The target is a bacterial 1-acyl-sn-glycerol-3-phosphate acyltransferase, and the binder is a 71-residue helical minibinder. Both the complexes and the verdicts on binding come from structure prediction, not from experiment.

Target sequence: MDLKSAWLATRHWVPFSLRTMAYGTVSLTLGPLTPQRSASLWAMRRWCQASARALDMEIQTSGLENVPPGVFVYCSNHQSVLDILVLGAVLPGDFKWAAKRSLMKIPFLGWHLKLAGHVPVDRTVGSRAAVEAIARFEQVLRNGKPLLVFPEGTRSEDGVLRQFKNGGFYAAVRAGVPVVPVAIEGTHLLMKKGAIDMGDGTMRIVRVRVGAPIAVRPDGREGARVNDLRDRTHAAVIELLRSIGGRVEAPAGAAAASEPPAGGVQTEQAPG

Starting design: EETFAEAARRALRVWDRIAERRGVDPDDLTEEELLDAVEEDYREGRGGPEAEEHLRIVEDFVEKYPQYLKQ

This is the structural model for those sequences.
Amino acid sequence: MDLKSAWLATRHWVPFSLRTMAYGTVSLTLGPLTPQRSASLWAMRRWCQASARALDMEIQTSGLENVPPGVFVYCSNHQSVLDILVLGAVLPGDFKWAAKRSLMKIPFLGWHLKLAGHVPVDRTVGSRAAVEAIARFEQVLRNGKPLLVFPEGTRSEDGVLRQFKNGGFYAAVRAGVPVVPVAIEGTHLLMKKGAIDMGDGTMRIVRVRVGAPIAVRPDGREGARVNDLRDRTHAAVIELLRSIGGRVEAPAGAAAASEPPAGGVQTEQAPG
Amino acid sequence: EETFAEAARRALRVWDRIAERRGVDPDDLTEEELLDAVEEDYREGRGGPEAEEHLRIVEDFVEKYPQYLKQ
């Protein structure tokens, strides 16, 4: 093992493995013994916080007072695999999110994700995948838990906000719960050639801002209510992202740096 | 009243069964192909006693939730 690999293992991977086992054990043994599995929530939050600290992140938050009680859907833009670590560290509530099925196989972490009720997903697209995702999202909300979705459907590697897909908004409309817009900025800068940049010990700033809840309109055709909620949420995320220094897709004719948005159909959309 | 999730679980089970029978990835089977397949299986007597049930499940889901299926 070369010196750099030994340093990375000792500084990052060995401590990460120990944290995962320790907090996973707390979640798996004490969770069932606590109301609403509150020990599992505590363990996951502390694991997220300690892991963010280990990557030298300074997480700056604003707008957390906007989070309503009860059941709702967080809608966040998505810049990095690290986003869920950051959001798990700072966002209130026992929210459930769409975890890659491969994560469900990791010892301790995957066992926690399954037992805590997170939504397993694959990276497939199509009508069946959409039906399955929305069914699982609706079930989370009807079980009394908040949902977290990344409605862009993929990570934005350049940090520029992309169009939103309907799945999470469908679930919000069917469950009759508000959407809470969230903007995250800075995590795309922690990635290098598709891998986590472990850094050099210098503090790295990540910003999270939560906006005011957005209510589902009480009347009208379901499709129109979904599109209205999606569009109002997208506009809110744009303003939140701008307010924390993020890059958004500019109106037509104003910016030259991003790919054009896909057409009006939100299926196999290009990244971006 | 039945939720979308309850109806979807039944339809997804039929989706997976038909995909297995046809030797295709379930996620590559479109809703139109699924409906055609269950109708064909019922009409031609394939799938045994379950064929009528599968047709009913898929027809009911398509009728109730057309916004997914691009009716």
């Amino acid at each position: 093992m070369d010196l750099k690999s030994a340093w990375l293992a000792t500084r990052h991977w060995v401590p990460f493995s120990l944290r995962t086992m320790a907090y996973g054990t707390v979640s798996l043994t004490l969770g069932p013994l606590t109301p609403q599995r509150s020990a599992s929530l505590w363990a996951m939050r502390r694991w997220c916080q300690a892991s963010a600290r280990a990557l030298d992140m300074e997480i700056q938050t604003s707008g957390l007072e906007n989070v309503p009680p009860g059941v709702f859907v967080y809608c966040s833009n998505h810049q990095s695999v690290l986003d869920i670590l950051v959001l798990g560290a700072v966002l209130p509530g026992d929210f459930k999110w769409a975890a890659k099925r491969s994560l469900m196989k990791i010892p301790f972490l995957g066992w926690h994700l399954k037992l805590a009720g997170h939504v397993p997903v694959d990276r497939t697209v199509g009508s069946r995948a959409a039906v399955e995702a929305i069914a699982r999202f609706e079930q989370v909300l009807r079980n009394g838990k908040p949902l977290l979705v990344f409605p862009e459907g993929t990570r934005s590697e350049d940090g520029v906000l992309r169009q939103f897909k309907n799945g999470g908004f469908y679930a919000a409309v069917r469950a009759g719960v508000p959407v809470v817009p969230v903007a995250i900025e800075g995590t795309h800068l922690l990635m290098k050639k598709g891998a986590i940049d472990m850094g050099d010990g210098t503090m790295r700033i990540v910003r999270v801002r939560v906006g005011a809840p957005i209510a589902v309109r009480p009347d009208g055709r379901e499709g129109a209510r979904v599109n209205d909620l999606r569009d109002r949420t997208h506009a809110a995320v744009i303003e939140l992202l701008r307010s924390i220094g993020g890059r958004v897709e500019a109106p037509a004719g104003a910016a030259a740096a991003s790919e054009p948005p896909a057409g009006g159909v939100q299926t196999e959309q290009a990244p971006g | 009243e039945e939720t979308f999730a309850e109806a979807a679980r039944r339809a997804l089970r039929v989706w997976d069964r038909i995909a297995e029978r046809r030797g295709v990835d379930p996620d590559d089977l479109t809703e139109e192909e699924l409906l055609d397949a269950v109708e064909e299986d019922y009409r031609e007597g394939r799938g045994g006693p379950e064929a009528e049930e599968h047709l009913r499940i898929v027809e009911d889901f398509v009728e109730k939730y057309p916004q997914y299926l691009k009716q």

The starting design lies mainly against target helices. From its first helix, F4 packs on the target's V131, I134 and A135, L12 reaches R128, V131 and E132, and W15 covers S127 and R128. D16 and, in a loop, D27 each form a salt bridge with the target's R128. Near the binder's C-terminus, Y68 packs on I134 and Y170, while Q67 hydrogen-bonds to E222. This design is the first reference. Each trial applies its replacements to the current reference, which changes only when a variant is predicted to bind better.

**Trial 1: positions 5, 9 and 68**

Here A to K at position 5, R to Q at position 9 and Y to L at position 68 together lower predicted binding sharply. In the reference, A5 packs on the target's A135 and its backbone hydrogen-bonds to E138, R9 only grazes Q139, and Y68 packs on I134 and Y170. The variant is not placed reliably, so its new contacts cannot be read. One plausible factor is the loss of the aromatic ring at position 68, but the trial does not separate the three replacements. The reference stands.

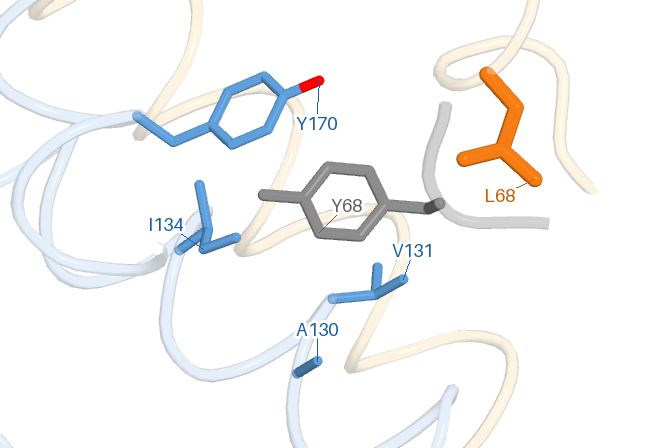
Y to L at position 68, with the old side chain in gray, the new one in orange and the target's A130, V131, I134 and Y170 in blue; the variant is laid onto the earlier pose. Here and below, any dashes link polar atoms that lie close in one sampled model; only those that persist from model to model count as bonds in the text.

**Trial 2: positions 4, 9, 16 and 26**

For the variant with F to W at position 4, R to Y at position 9, D to E at position 16 and P to E at position 26, the interface with the target is predicted to be much worse. F4 packs on the target's V131, I134 and A135, and D16 pairs with R128; R9 and the loop residue P26 make only marginal contact. No dependable pose replaces this arrangement. The larger tryptophan may fit poorly where phenylalanine packs, although the other changes could matter as much. The reference is unchanged.

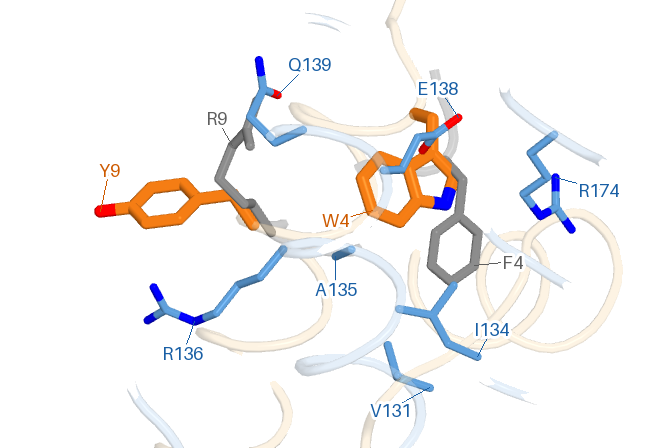
F to W at position 4 and R to Y at position 9, laid onto the earlier pose near the target's V131, I134, A135, R136, E138, Q139 and R174.

**Trial 3: positions 9, 27 and 67**

The mutant with R to F at position 9, D to Y at position 27 and Q to E at position 67 looks like a large improvement in the prediction. F9, on the first helix, now packs on the target's A135, R136 and Q139. In the loop, Y27 gives up the salt bridge of D27 but hydrogen-bonds to D122, R128 and E132 and packs on D122, R123, R128 and A129. Nearby, the binder's D25 gains a salt bridge with R123. There are costs: E67 sits close to the like-charged E222, and the backbone of F4 loses its bond to E138. The broader aromatic contact probably outweighs them. All three replacements are carried forward in the new reference.

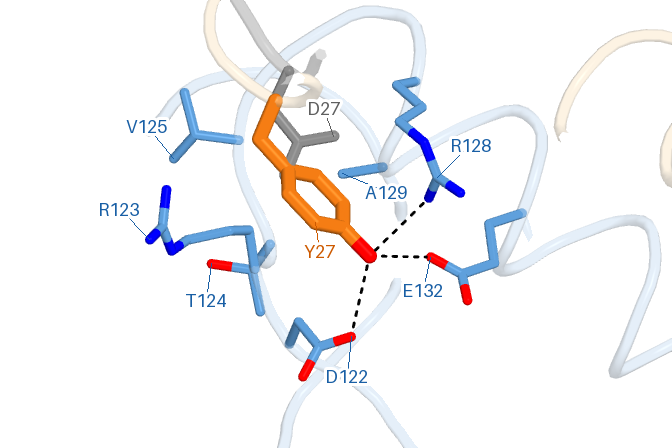
D to Y at position 27, beside the target's D122, R123, T124, V125, R128, A129 and E132.

**Trial 4: positions 3, 4, 8 and 71**

Here T to Q at position 3, F to E at position 4, A to M at position 8 and Q to Y at position 71 lower predicted binding by a wide margin. In the reference, T3 packs on the target's R142 and F4 on I134, A135 and R174, whereas A8 and Q71 have only slight contacts. The variant's pose is too uncertain to interpret. Glutamate is a likely liability at position 4, since it puts a charge where an aromatic ring meets nonpolar side chains. The reference is retained.

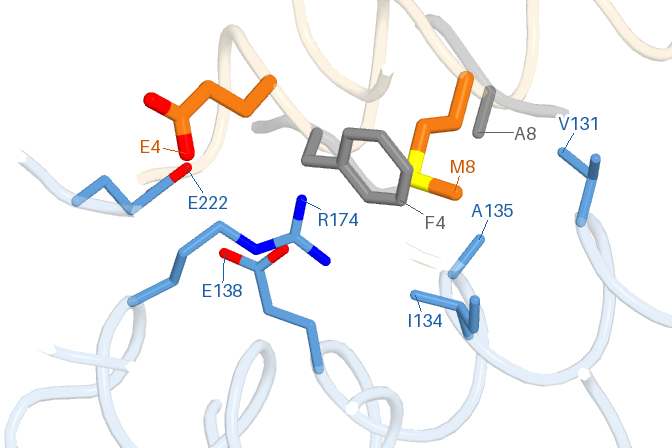
F to E at position 4 and A to M at position 8, near the target's V131, I134, A135, E138, R174 and E222.

**Trial 5: positions 9, 25 and 27**

For the variant with F to R at position 9, D to Q at position 25 and Y to L at position 27, the interface is predicted to be far weaker. These positions supply the packing of F9 on the target's A135, R136 and Q139, the salt bridge from D25 to R123, and the hydrogen bonds and packing of Y27. The replacement pose is unreliable. Leucine cannot supply tyrosine's side-chain hydrogen bonds, which may contribute to the loss. None of the three changes is kept.

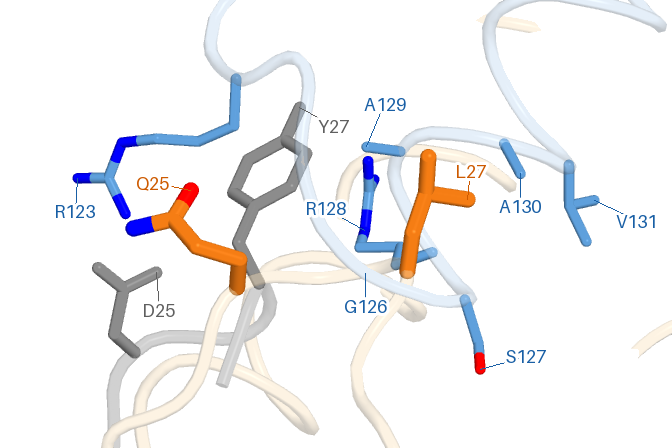
Y to L at position 27 and D to Q at position 25, laid onto the earlier pose near the target's R123, G126, S127, R128, A129, A130 and V131.

**Trial 6: positions 5, 31 and 61**

The mutant with A to S at position 5, E to Q at position 31 and F to K at position 61 looks like a large step backward by prediction. A5 packs on the target's A135 and E138 and keeps a backbone hydrogen bond to E138; E31, on the second helix, just reaches S127; F61, on the third, packs on V131. The variant has no trustworthy placement. Lysine's charge is probably a poor match for V131, but the result belongs to the whole set. The reference remains.

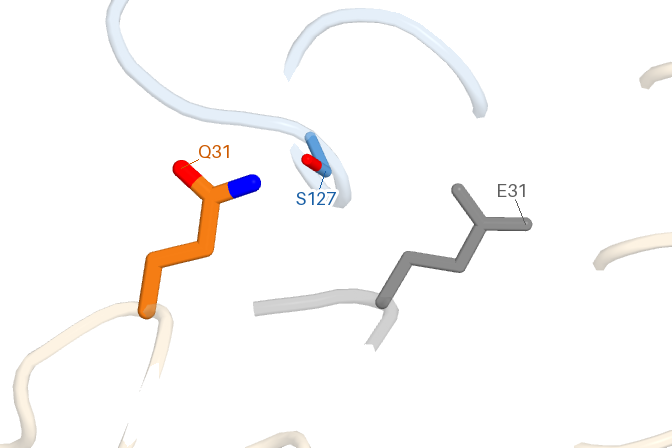
E to Q at position 31, laid onto the earlier pose beside the target's S127.

**Trial 7: positions 32, 50, 62 and 63**

Here E to R at position 32, E to D at position 50, V to A at position 62 and E to R at position 63 raise predicted binding. The sites lie on the second helix, in a loop and on the third helix, and none holds a steady contact with the target before or after replacement. The contacts therefore do not explain the gain. All four replacements enter the new reference.

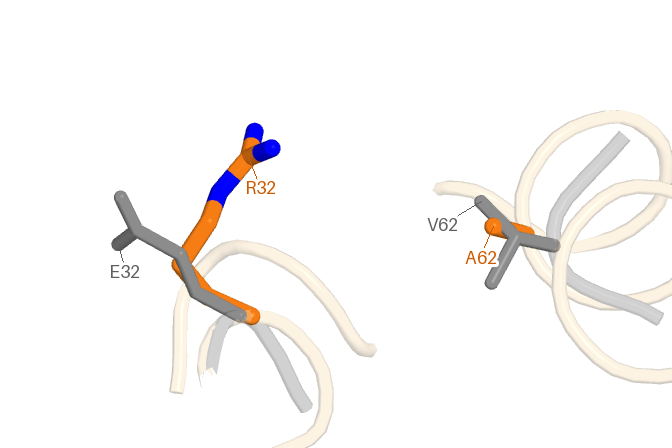
E to R at position 32 and V to A at position 62, with no target residue close enough to be drawn.

**Trial 8: positions 1, 31, 54 and 71**

For the variant with E to S at position 1, E to L at position 31, H to Q at position 54 and Q to L at position 71, the interface is predicted to be better. Positions 1 and 54 do not touch the target steadily. At position 31, a slight contact becomes a backbone hydrogen bond to S127, and L71 packs on S127 as Q71 did. F4 also regains its packing on V131. These added contacts may help, though they cannot be credited to one replacement. All four are carried forward.

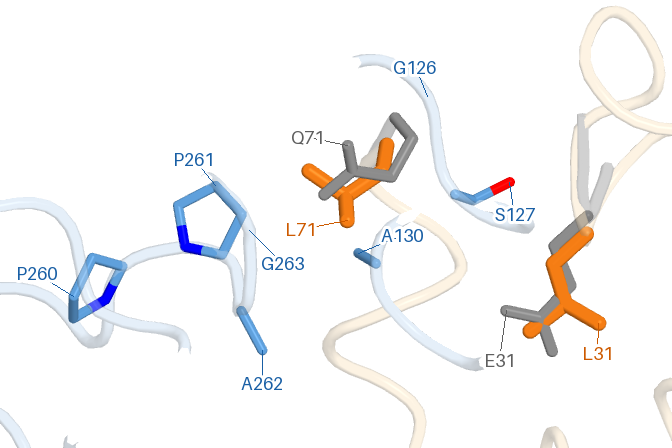
Q to L at position 71 and E to L at position 31, near the target's G126, S127, A130, P260, P261, A262 and G263.

**Trial 9: positions 4, 5, 31 and 61**

The mutant with F to L at position 4, A to Q at position 5, L to F at position 31 and F to Y at position 61 looks like a marked step backward in the prediction. L4 keeps only the packing on the target's R174, losing V131, I134 and A135. Q5 shifts to Q139, with a hydrogen bond to its backbone, and the bond to E138 disappears. F31 and Y61 keep their predecessors' contacts. Elsewhere, T3 leaves R142, and E67 exchanges its salt bridge with R174 for a hydrogen bond to Y170. The smaller, non-aromatic side chain at position 4 may account for part of the loss. The reference stands.

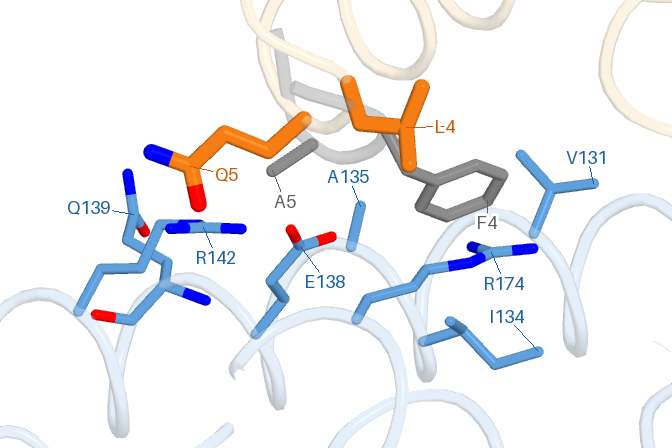
F to L at position 4 and A to Q at position 5, near the target's V131, I134, A135, E138, Q139, R142 and R174.

**Trial 10: positions 8, 67 and 71**

Here A to P at position 8, E to D at position 67 and L to I at position 71 lower predicted binding greatly. P8 packs on the target's A135, and I71 still packs on S127. D67 contacts Y170 but loses the salt bridge with R174 and remains near the like-charged E222. T3 loses R142, and F4 loses V131 and I134. Aspartate's shorter side chain may be unable to keep the charge pairing. The reference is unchanged.

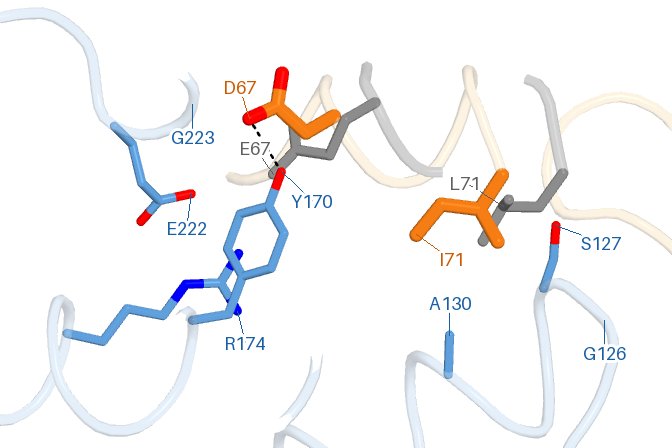
E to D at position 67 and L to I at position 71, near the target's G126, S127, A130, Y170, R174, E222 and G223.

**Trial 11: positions 29, 30 and 38**

For the variant with L to I at position 29, T to S at position 30 and V to A at position 38, the interface is predicted to bind about as well as before. The two loop residues retain their marginal contacts, position 29 with the target's S127 and R128 and position 30 with S127. Position 38, on the second helix, has no steady contact in either version. Such mild changes at the edge of the interface plausibly cost little. They are not adopted.

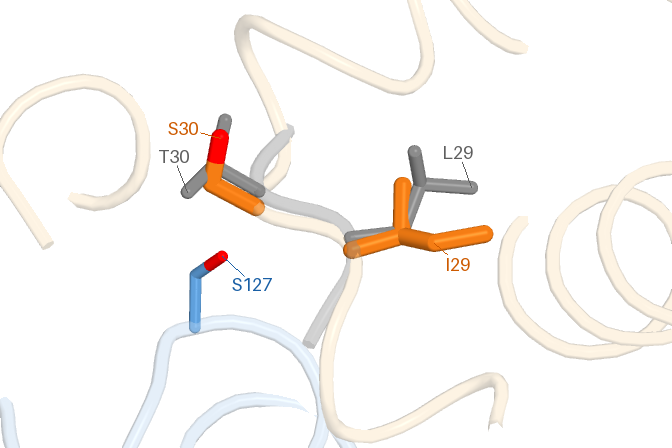
L to I at position 29 and T to S at position 30, beside the target's S127.

**Trial 12: positions 9, 12 and 26**

The mutant with F to Y at position 9, L to G at position 12 and P to E at position 26 looks like a step backward, again by prediction. Y9 loses the steady packing that F9 has on the target's A135, R136 and Q139. G12 only brushes R128, whereas L12 also packs on V131 and E132. E26 is as peripheral as P26. Y27 gains packing on E132 but loses its hydrogen bond to R128, and L71 adds contact with G126. Glycine's lack of a side chain probably contributes. The reference is kept.

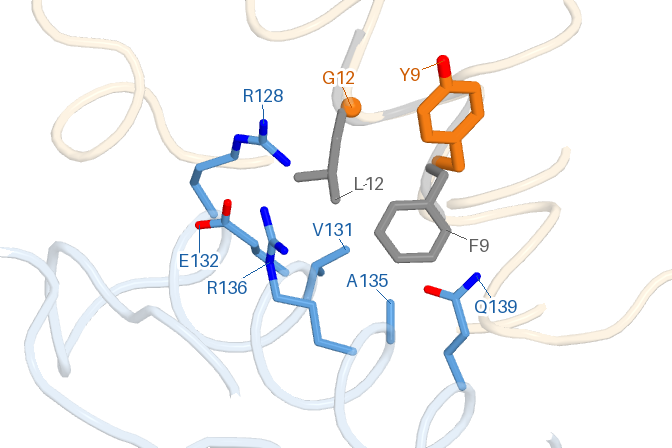
F to Y at position 9 and L to G at position 12, near the target's R128, V131, E132, A135, R136 and Q139.

**Trial 13: positions 16, 25, 27 and 71**

Here D to N at positions 16 and 25, Y to F at position 27 and L to I at position 71 lower predicted binding severely. The reference pairs D16 with the target's R128 and D25 with R123, while Y27 hydrogen-bonds to D122, R128 and E132. The variant's own contacts cannot be read with confidence. Both asparagines remove a negative charge that faces an arginine, a likely contributor to the loss. The reference remains in place.

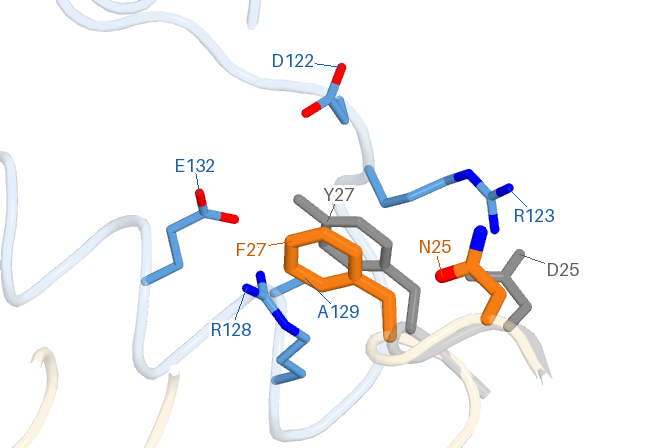
Y to F at position 27 and D to N at position 25, laid onto the earlier pose near the target's D122, R123, R128, A129 and E132.

**Trial 14: positions 4, 12, 15 and 30**

For the variant with F to I at position 4, L to Y at position 12, W to D at position 15 and T to Q at position 30, the interface is predicted to be much poorer. F4, L12 and W15 together cover the target's helix from S127 to A135, with F4 also touching R174; T30 is marginal. No reliable pose emerges. Losing the broad tryptophan surface at position 15 may be important, but the trial cannot isolate it. The replacements are set aside.

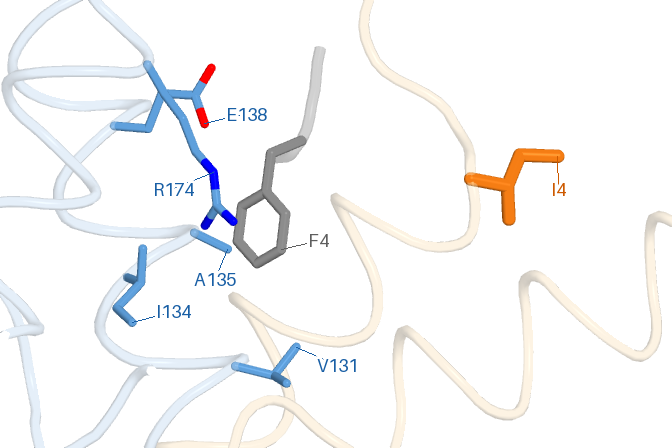
F to I at position 4, laid onto the earlier pose near the target's V131, I134, A135, E138 and R174.

**Trial 15: positions 4, 5, 67 and 71**

The mutant with F to I at position 4, A to K at position 5, E to Y at position 67 and L to T at position 71 looks like a substantial step backward in the predicted ranking. I4 packs on the target's E138 and R174 and gains a backbone hydrogen bond to E138, but leaves V131, I134 and A135. K5 keeps its backbone bond to E138 and moves its packing to Q139. Y67 packs on N166 and Y170 without the salt bridge to R174, while T71 hydrogen-bonds to S127. F9, Y27 and Y68 each lose a contact as well. The new contacts probably do not repay the lost nonpolar packing and charge pairing. The reference stands.

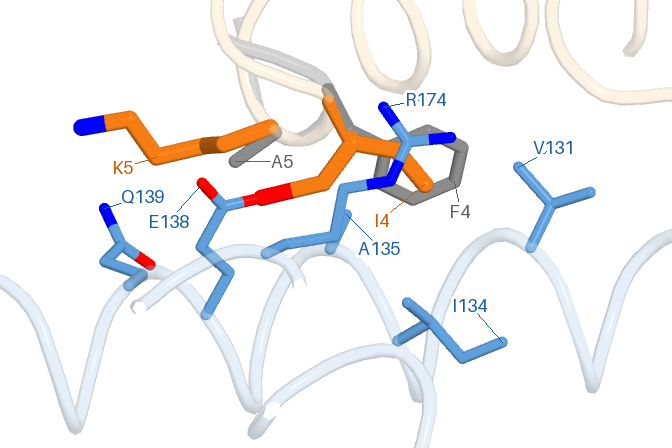
F to I at position 4 and A to K at position 5, near the target's V131, I134, A135, E138, Q139 and R174.

The best design overall is the reference set in trial 8, which combines the replacements of trials 3, 7 and 8. It is predicted to bind far better than the starting design, through a confidently modelled interface.

Final design: SETFAEAAFRALRVWDRIAERRGVDPYDLTLRELLDAVEEDYREGRGGPDAEEQLRIVEDFARKYPEYLKL

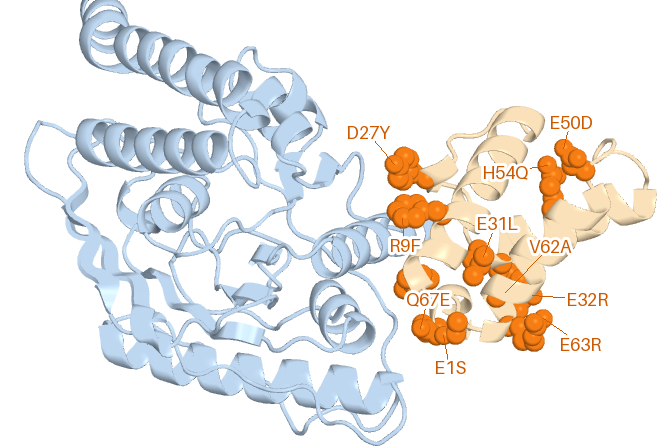
The whole final complex, with the target in pale blue, the binder in pale orange and the side chains that differ from the start shown as orange spheres.

**What this target wants from a binder**

The predictions favor a nonpolar, largely aromatic face against the target helix from S127 to Q139. F4 is its clearest anchor: tryptophan, glutamate, leucine and isoleucine all appear there only in weaker variants, though always alongside other changes. F9, L12, W15 and F61 extend this face. Phenylalanine is the favored choice at position 9, where arginine, glutamine and tyrosine fare worse in combination. Position 5 favors a small alanine, since lysine, serine and glutamine occur only in losing sets.

Around this face, the target's arginines favor acidic partners: D16 for R128, D25 for R123 and E67 for R174. The last is a compromise, because E222 lies close by. Y27 combines ring packing with hydrogen bonds, and neither leucine nor phenylalanine is supported in its place. L31 and L71 suit the area around S127, but their separate contributions are unresolved.

The predictions advise against putting charge into the nonpolar face, trimming its large side chains or neutralizing the acids that meet arginines. Positions 29, 30 and 38 tolerate mild changes. The gain from replacements that never touch the target is a reminder that contacts alone do not explain every result.